The target is Leucine-rich repeat and calponin homology domain-containing protein 1-like, from Neoptera.

Target sequence: MAVLTNMNLTSQSQVHLARSLERILEEAHLSGELNLSGRKLKDFPNSGGKYDLSDSVIVDLSKNRFIELPLEITNFWSLERLSCHHNNIKSVPDSVLFLQSLIYLDLS

Starting nanobody, numbered sequentially along the chain: QVQLVESGGGLVQAGGSLRLSCAASGFLLSGVSMAWYRQAPGKEREWVAAINLKDGETKYADSVKGRFTISRDNAKNTVYLQMNSLKPEDTAVYYCYVYQDKEYWGQGTQVTVSA

Computed backbone of the complex, before any changes:
């Protein structure tokens, strides 16, 4: 719910990421593989546009605290594999229909 | 902040055409997609078409394939929905949509297709 409004991202002073998360996003930007497994995340991390993740092919959100599939991944049209197991996912956004390259999805 | 403003709606006879525009103001990240949704009275909102702003790839709902074309103006933050061969069941309020830091919706533009 709160992750979907993401209102705190409307100014640069509101963008705050831990150093370890920022490094992961930077590496994912370069590699196309985003591994956020096991990080107690409730919301998809926001870099304020600093790292473009839209070309991501493999995304691992497993072992976190998500209750919804984060809307950020619906912009990842090259996404082939998405792992979201060991969360509390209760809903999937309609825009997941955009992910027509997806061949592996684990929501357990 | 992003604002989306739709225009181009109106009344048209079945078989006719309309072109909708969605002008975006504010900063759009290169990796986002813009989409059209529609909502008919008493029905749930449904997705119609989407375009990825990075590479221009497009996607369509089955109900509009071959009749509707989504496109963009590379020089402006504007996407279009060209609607051909319109049917009464296309009657709806059409909304422009983008997700970047949050969901952004336009105010909607009414399309009415008379038999």
């Amino acid at each position: 719910m709160a992750v979907l409004t993401n209102m705190n991202l409307t100014s640069q002073s509101q963008v705050h990421l831990a150093r370890s998360l920022e490094r992961i996003l930077e590496e994912a930007h370069l590699s196309g593989e985003l591994n956020l497994s096991g990080r107690k995340l409730k919301d998809f991390p926001n870099s304020g546009g600093k790292y473009d993740l839209s070309d991501s092919v493999i995304v691992d959100l497993s072992k976190n605290r998500f209750i919804e599939l984060p809307l950020e991944i619906t912009n990842f049209w090259s996404l082939e594999r998405l792992s979201c197991h060991h969360n509390n996912i209760k809903s999937v956004p309609d825009s997941v229909l955009f992910l027509q390259s997806l061949i592996y999805l684990d929501l357990s | 902040q992003v604002q989306l403003v739709e225009s181009g709606g109106g009344l048209v006879q079945a078989g006719g055409s309309l072109r909708l525009s969605c002008a975006a103001s504010g900063f759009l990240l290169s990796g986002v997609s813009m989409a059209w949704y529609r909502q008919a009275p008493g029905k749930e909102r449904e997705w119609v078409a989407a375009i990825n702003l990075k590479d221009g790839e497009t996607k369509y709902a089955d109900s509009v394939k071959g009749r509707f074309t989504i496109s963009r103006d590379n020089a402006k933050n504007t996407v279009y929905l060209q609607m051909n061969s319109l049917k009464p069941e296309d009657t709806a309020v059409y909304y422009c949509y983008v997700y970047q830091d949050k969901e952004y919706w336009g105010q909607g533009t009414q399309v009415t297709v008379s038999a």

All structures and effects on binding described here come from computational prediction, and none has been measured.

The first candidate makes three edits to the starting binder: A35M in CDR1, and E57W and T58Y in CDR2. E57 rests against the target's W77, which T58 only grazes, while A35 brushes the target's F98. The resulting complex is likely much looser than the starting one, and no reliable binding arrangement emerges. Three larger side chains may crowd the two aromatic residues, although their effects cannot be separated.

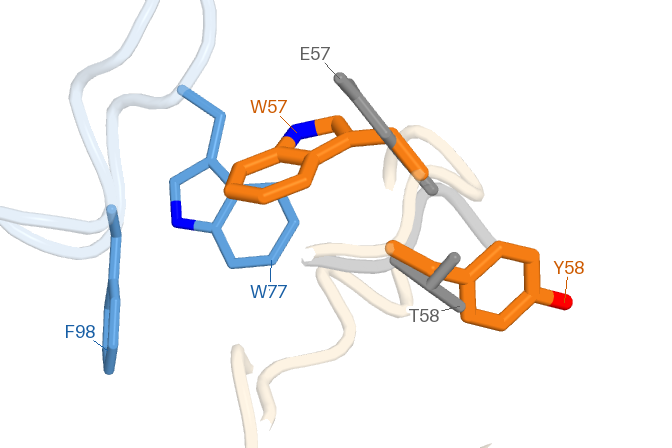
E57W and T58Y overlaid on the starting pose near W77 and F98, with old side chains in gray, new ones in orange and target residues in blue. Dashes in these pictures mark polar contacts in a single prediction; some don't hold up in repeat predictions, and the text doesn't count them.

The starting design remains the current lead, and the next candidate carries E57D alone, shortening the acidic side chain that lies against the target's W77. This change is not expected to alter affinity appreciably, and it is not kept. D57 still meets W77, and the binder's framework residue W47 adds a contact with the target's L97. The extra reach of glutamate appears unnecessary.

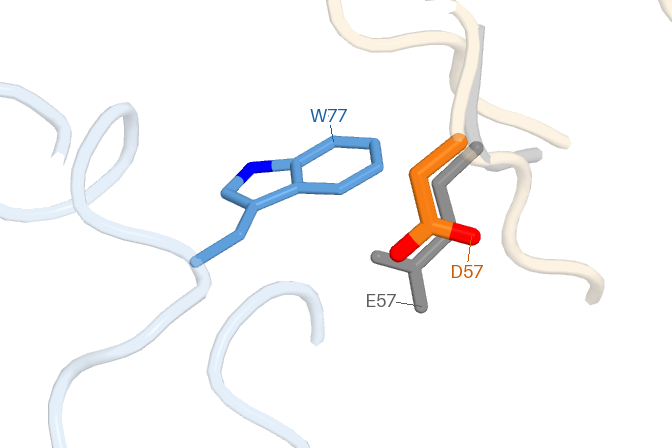
E57D beside the target's W77.

Next, K54S in CDR2 is paired with D101L in CDR3. K54 forms salt bridges with the target's D52 and D55, whereas D101 has no consistent partner. Predicted binding trails that of the current lead by a wide margin, and the variant cannot be placed with confidence. Serine cannot offer the two aspartates a positive charge, which is a plausible cause, though the new leucine may also contribute.

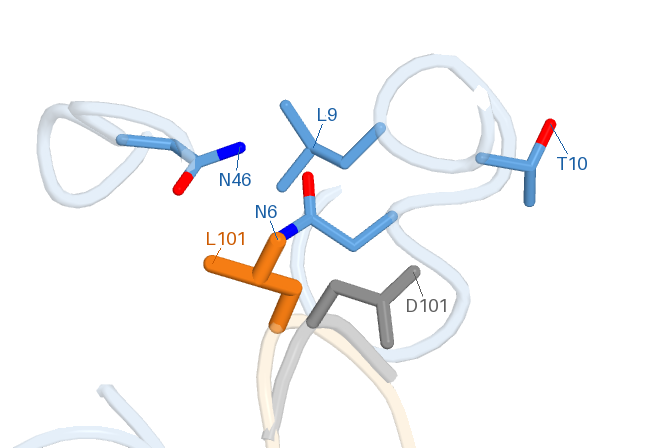
D101L overlaid on the starting pose, with the target's N6, L9, T10 and N46.

Another candidate combines G31V in CDR1 with I51E in CDR2. G31 lies at the fringe of the target's D52, S54 and N75, and I51 skims its W77. This variant is predicted to be a far weaker binder than the current lead, with no dependable pose. Such light contacts explain little. Valine may restrict a loop that needs glycine's flexibility, or glutamate may disturb a position that usually faces the nanobody's core.

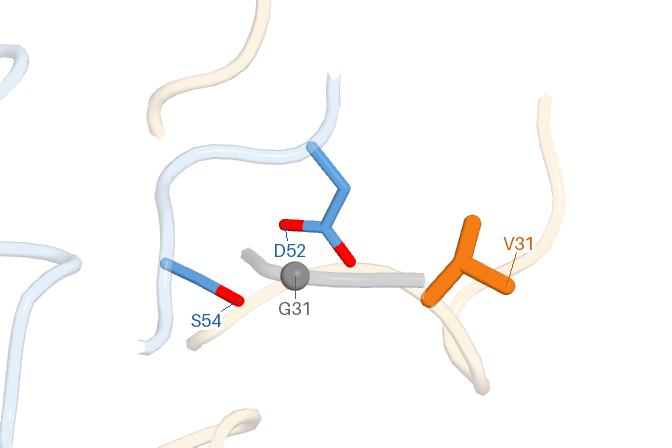
G31V overlaid on the starting pose, near the target's D52 and S54.

A35P is then tried with Y99L in CDR3. A35 is marginally in touch with the target's F98. Y99 leans on the target's L71 and E72, hydrogen-bonds to E72, and makes a backbone hydrogen bond to N75. The pair is predicted to hurt binding severely, leaving the complex poorly defined. Leucine lacks tyrosine's hydroxyl, and proline may distort the strand around position 35, but neither can be singled out.

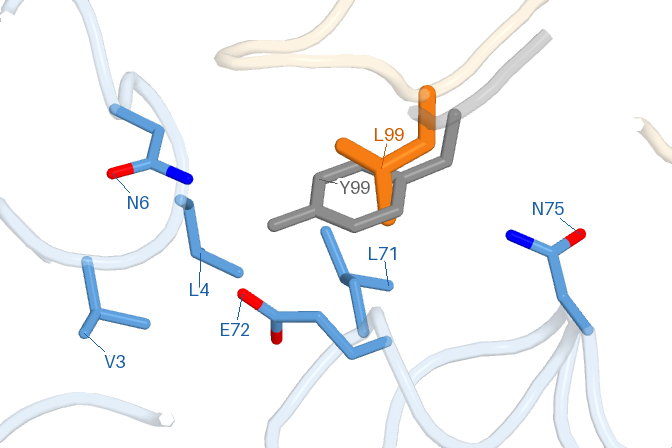
Y99L overlaid on the starting pose, among target residues including L71, E72 and N75.

Y99L also appears alongside E57M and D101T. These edits replace the tyrosine that meets the target's L71, E72 and N75, the glutamate beside its W77, and an aspartate without a steady contact. The computed outcome is a large loss, again without a trustworthy pose. Leucine at 99 is common to this candidate and the previous one, which makes it a suspect, but it has not been tested alone.

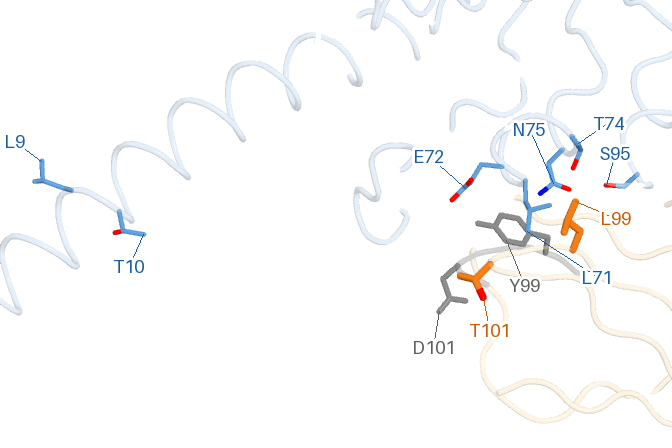
Y99L and D101T, with target residues including L9, T10, L71, E72 and N75.

The following candidate edits two CDR2 lysines, through K54P and K59F. K54 pairs with the target's D52 and D55, while K59 lies across its W77, F98 and Q100 and hydrogen-bonds to Q100. The complex is likely far looser than with the current lead, and its geometry is uncertain. Both candidates lacking K54 have fared badly, consistent with a need for its charge, although a constrained backbone or the bulky phenylalanine could also be responsible.

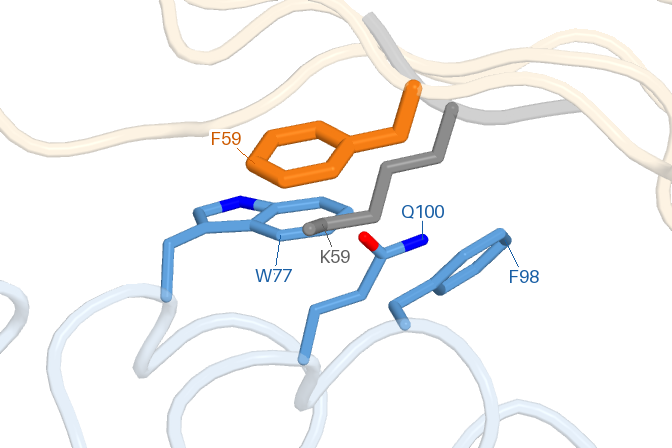
K59F beside the target's W77, F98 and Q100.

Y99P is tested alone, replacing the ring that reaches the target's L71 and E72 at a position whose backbone bonds to N75. The change greatly increases predicted affinity, and this candidate becomes the current lead.

P99 gives up L71 and E72, keeps the backbone bond to N75, and settles against the target's S95 and F98. The binder's S33 gains a further hydrogen bond to N75, and both S33 and A35 now press on F98, although K59 loses touch with it. Compact, rigid proline probably lets the binder seat more closely on this patch. The tyrosine's side-chain contacts therefore seem dispensable, and their loss alone is unlikely to explain the leucine variants.

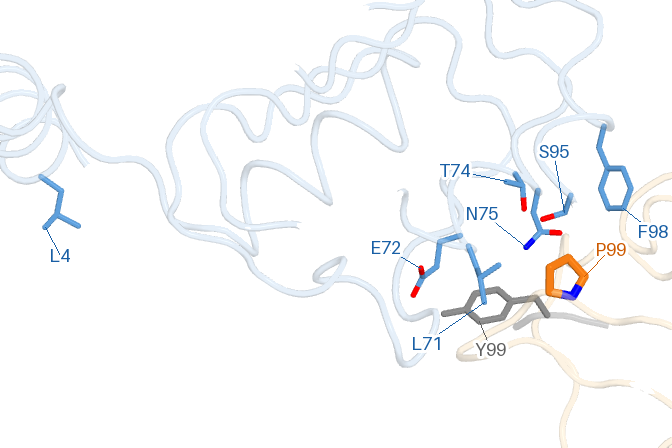
Y99P, with target residues including L71, E72, N75, S95 and F98.

With P99 in place, three neighboring CDR2 residues receive the edits A50F, I51D and N52Y. A50 contacts the target's W77 and F98, N52 also meets W77, and I51 is at its edge. Predicted binding falls far short of the current lead's, and no convincing pose is found. Two added rings may not fit around W77, and an acid at 51 may again unsettle the binder's core.

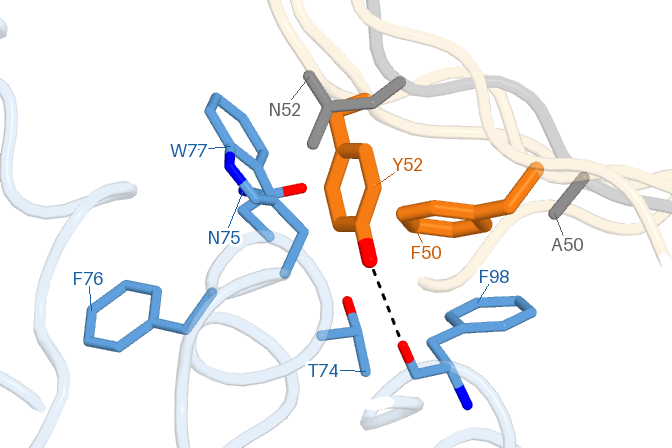
A50F and N52Y near target residues including N75, W77 and F98.

The next candidate carries S33V in CDR1. S33 hydrogen-bonds to the target's N75 and W77, makes a backbone bond to N75, and touches W77 and F98. The variant is expected to be a weaker binder than the current lead and is set aside.

V33 keeps the backbone bond and nestles against all three residues, but it has no hydroxyl for the other bonds. Elsewhere in the binder, A35 leaves F98, R45 loses a salt bridge to the target's D94, and Y37 shifts its hydrogen bond from the backbone of D94 to the side chain. In this setting, nonpolar contact apparently does not repay the lost polar bonds.

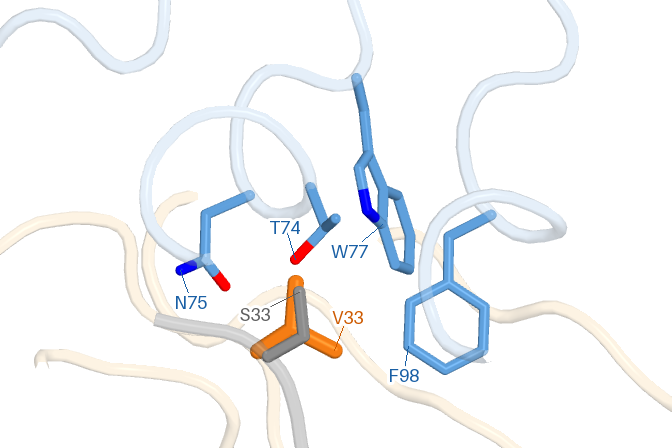
S33V among the target's T74, N75, W77 and F98.

A35M is now tried by itself, lengthening the small side chain that sits against the target's F98. The edit is predicted to hurt binding. M35 makes only a glancing contact with the target's T74, while the binder's S33 loses F98 and its Y37 loses D94. New contacts from the binder's K59 to Q100 and P99 to T74 do not appear to compensate. Methionine probably takes up too much room for close seating.

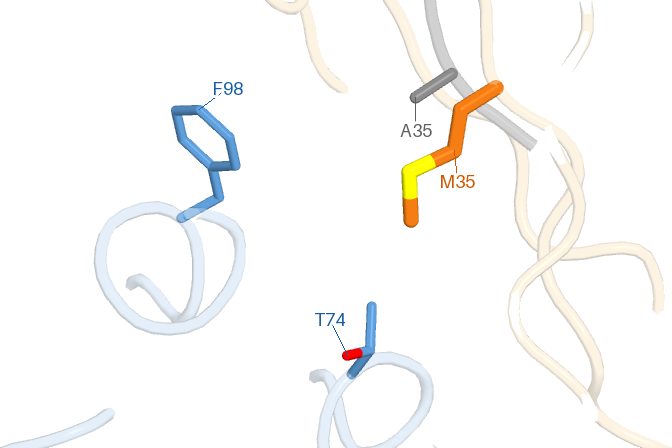
A35M near the target's T74 and F98.

A further candidate joins V32A and S33V with N52R. V32 lightly brushes the target's N75, S33 bonds to N75 and W77 and touches F98, and N52 rests on W77. The predicted outcome is an improvement, and all three edits pass into the current lead.

R52 retains the W77 contact, forms a salt bridge with the target's D55, and hydrogen-bonds to the backbone of its S54 and N75. V33 fits against N75, W77 and F98, while A32 stays peripheral. The binder's K59 regains F98, and A35, Y37 and R45 change as they did with S33V alone. Since that edit was unfavorable by itself, arginine's network is the likeliest source of the gain, though its contribution is not isolated.

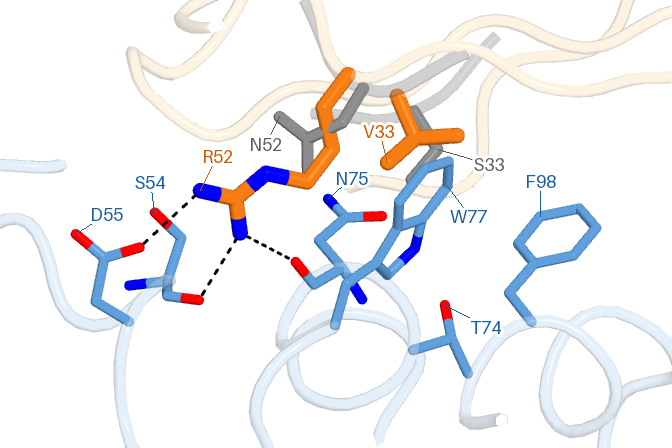
S33V and N52R, with target residues including S54, D55, N75 and W77.

F27W, A50G and Y97F together edit all three CDRs. F27 grazes the target's G48, A50 contacts its W77 and F98, and Y97 lies against S95 and F98 while hydrogen-bonding to S95. The complex is likely looser than with the current lead.

W27 remains marginal, G50 loses most of alanine's contact, and F97 keeps the packing without the hydrogen bond. The binder's Y37 also leaves the target's D94, and its R52 loses the bond to N75. The missing methyl and hydroxyl groups may both matter.

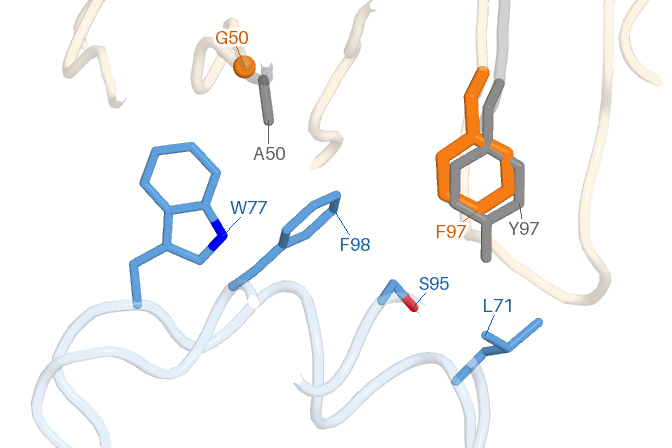
A50G and Y97F near the target's L71, W77, S95 and F98.

E57D is revisited in the current lead, where the glutamate still adjoins the target's W77. The change leaves predicted affinity about the same, so E57 stays. Aspartate preserves the contact, suggesting once more that either acidic side chain can serve here.

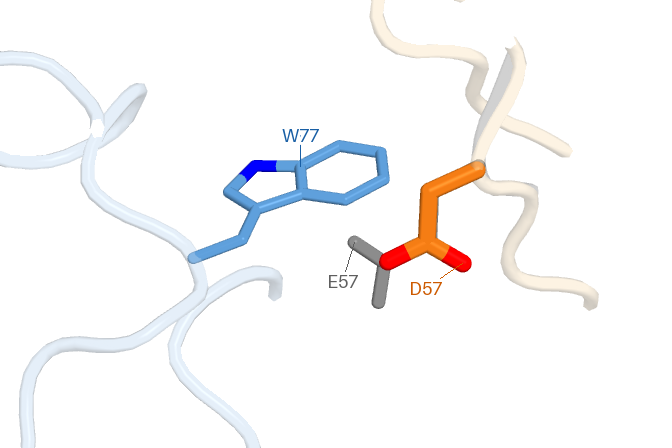
E57D next to the target's W77.

The next candidate combines V33P with two reversions, R52N and P99Y. V33 contacts the target's N75, W77 and F98, R52 bonds to its S54, D55 and N75 and touches W77, and P99 meets N75 and S95. Predicted binding lags far behind that of the current lead.

P33 loses F98, and N52 keeps only W77. Y99 returns to the target's L71 and E72 but lacks the backbone bond to N75. The binder's Y37 and Y97 also lose their hydrogen bonds to D94 and S95. With so much changing, the loss cannot be assigned to one edit.

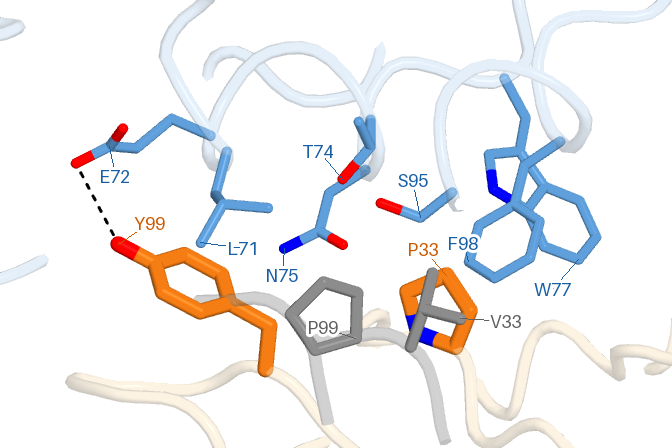
V33P and P99Y, with target residues including L71, E72, N75, W77 and F98.

L29V in CDR1 is paired with K59I in CDR2. L29 has only faint contact with the target's N46 and G49, while K59 spans its W77, F98 and Q100. This variant is predicted to be a stronger binder and becomes the current lead.

V29 sits more firmly on G49, and I59 keeps all three of lysine's partners. The binder's S30 gains the target's D52 and its A35 regains F98, although the D55 residues of the two chains come close enough to risk repulsion. Nonpolar isoleucine plausibly suits the aromatic surface better than lysine, but the gain belongs to the pair.

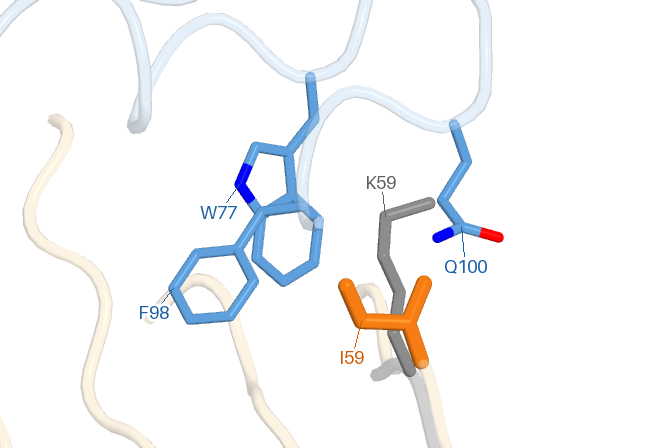
K59I beside the target's W77, F98 and Q100.

V33S and I59K restore two starting residues. Both V33 and I59 touch the target's W77 and F98, with V33 also meeting N75 and I59 meeting Q100. The combination is expected to hurt binding.

S33 recovers hydrogen bonds to N75 and the two D55 residues move apart, but neither edited position retains F98. The binder's F27 also loses the target's G48, and its Y37 loses the bond to D94. Reduced cover over F98 may explain the result. It does not show that valine beats serine at 33, because position 59 changes too.

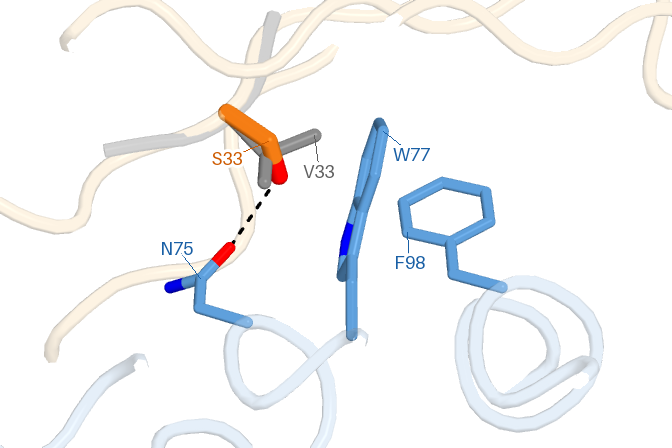
V33S near the target's N75, W77 and F98.

V33P is then tested alone, replacing the valine that contacts the target's N75, W77 and F98. The computed outcome is a large loss, and no well-supported pose remains. Proline removes a backbone NH and restricts the chain, which may distort this part of CDR1. The edit could therefore account for much of the earlier loss in combination with R52N and P99Y.

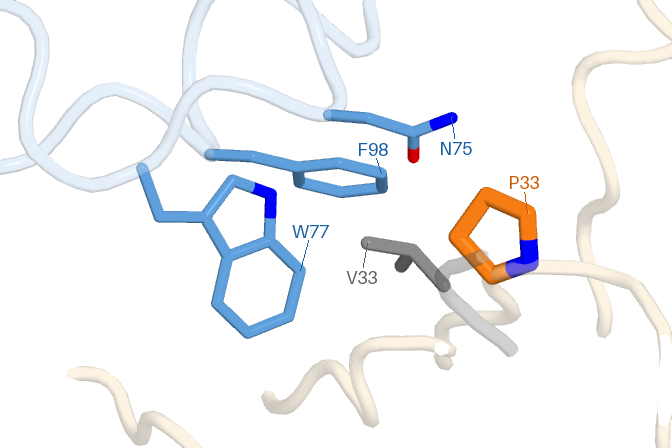
V33P among the target's N75, W77 and F98.

The best design overall carries L29V, V32A, S33V, N52R, K59I and Y99P. It has a confidently modelled interface and is predicted to bind far better than the starting nanobody.

Final sequence: QVQLVESGGGLVQAGGSLRLSCAASGFLVSGAVMAWYRQAPGKEREWVAAIRLKDGETIYADSVKGRFTISRDNAKNTVYLQMNSLKPEDTAVYYCYVPQDKEYWGQGTQVTVSA

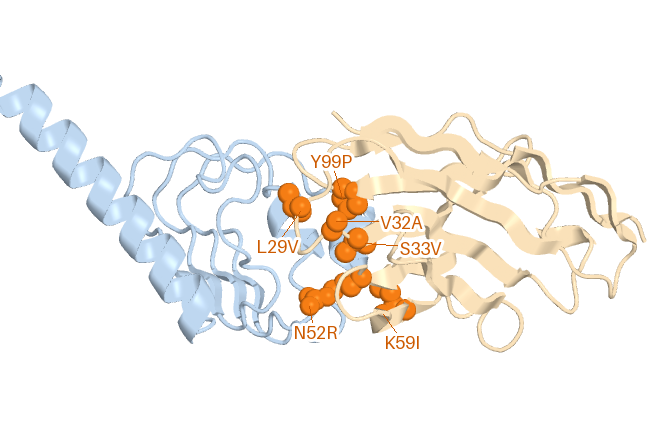
The whole final complex, with the target in pale blue, the binder in pale orange and the side chains that differ from the start as orange spheres.

For this target, the predictions favor a close fit around its W77 and F98. The binder supplies this with alanine at 35 and 50, valine at 33, isoleucine at 59 and the framework's W47, while either glutamate or aspartate serves at 57. Position 33 may depend on its neighbors: serine is preferred in the only direct comparison, and valine advances only together with A32 and R52. Proline at 99 gives the clearest single gain, meeting the target's S95 and keeping a backbone bond to N75.

Around that center, the favored designs offer positive side chains, R52 and K54, to the target's acidic D52 and D55. They also keep tyrosines at 37 and 97 to hydrogen-bond with its D94 and S95, and the best has V29 against its G49.

The predictions argue most directly against methionine at 35 and proline at 33. Evidence from combined edits also discourages removing K54, placing an acid at 51, shrinking A50 to glycine, and adding aromatic bulk to CDR2 around the target's W77.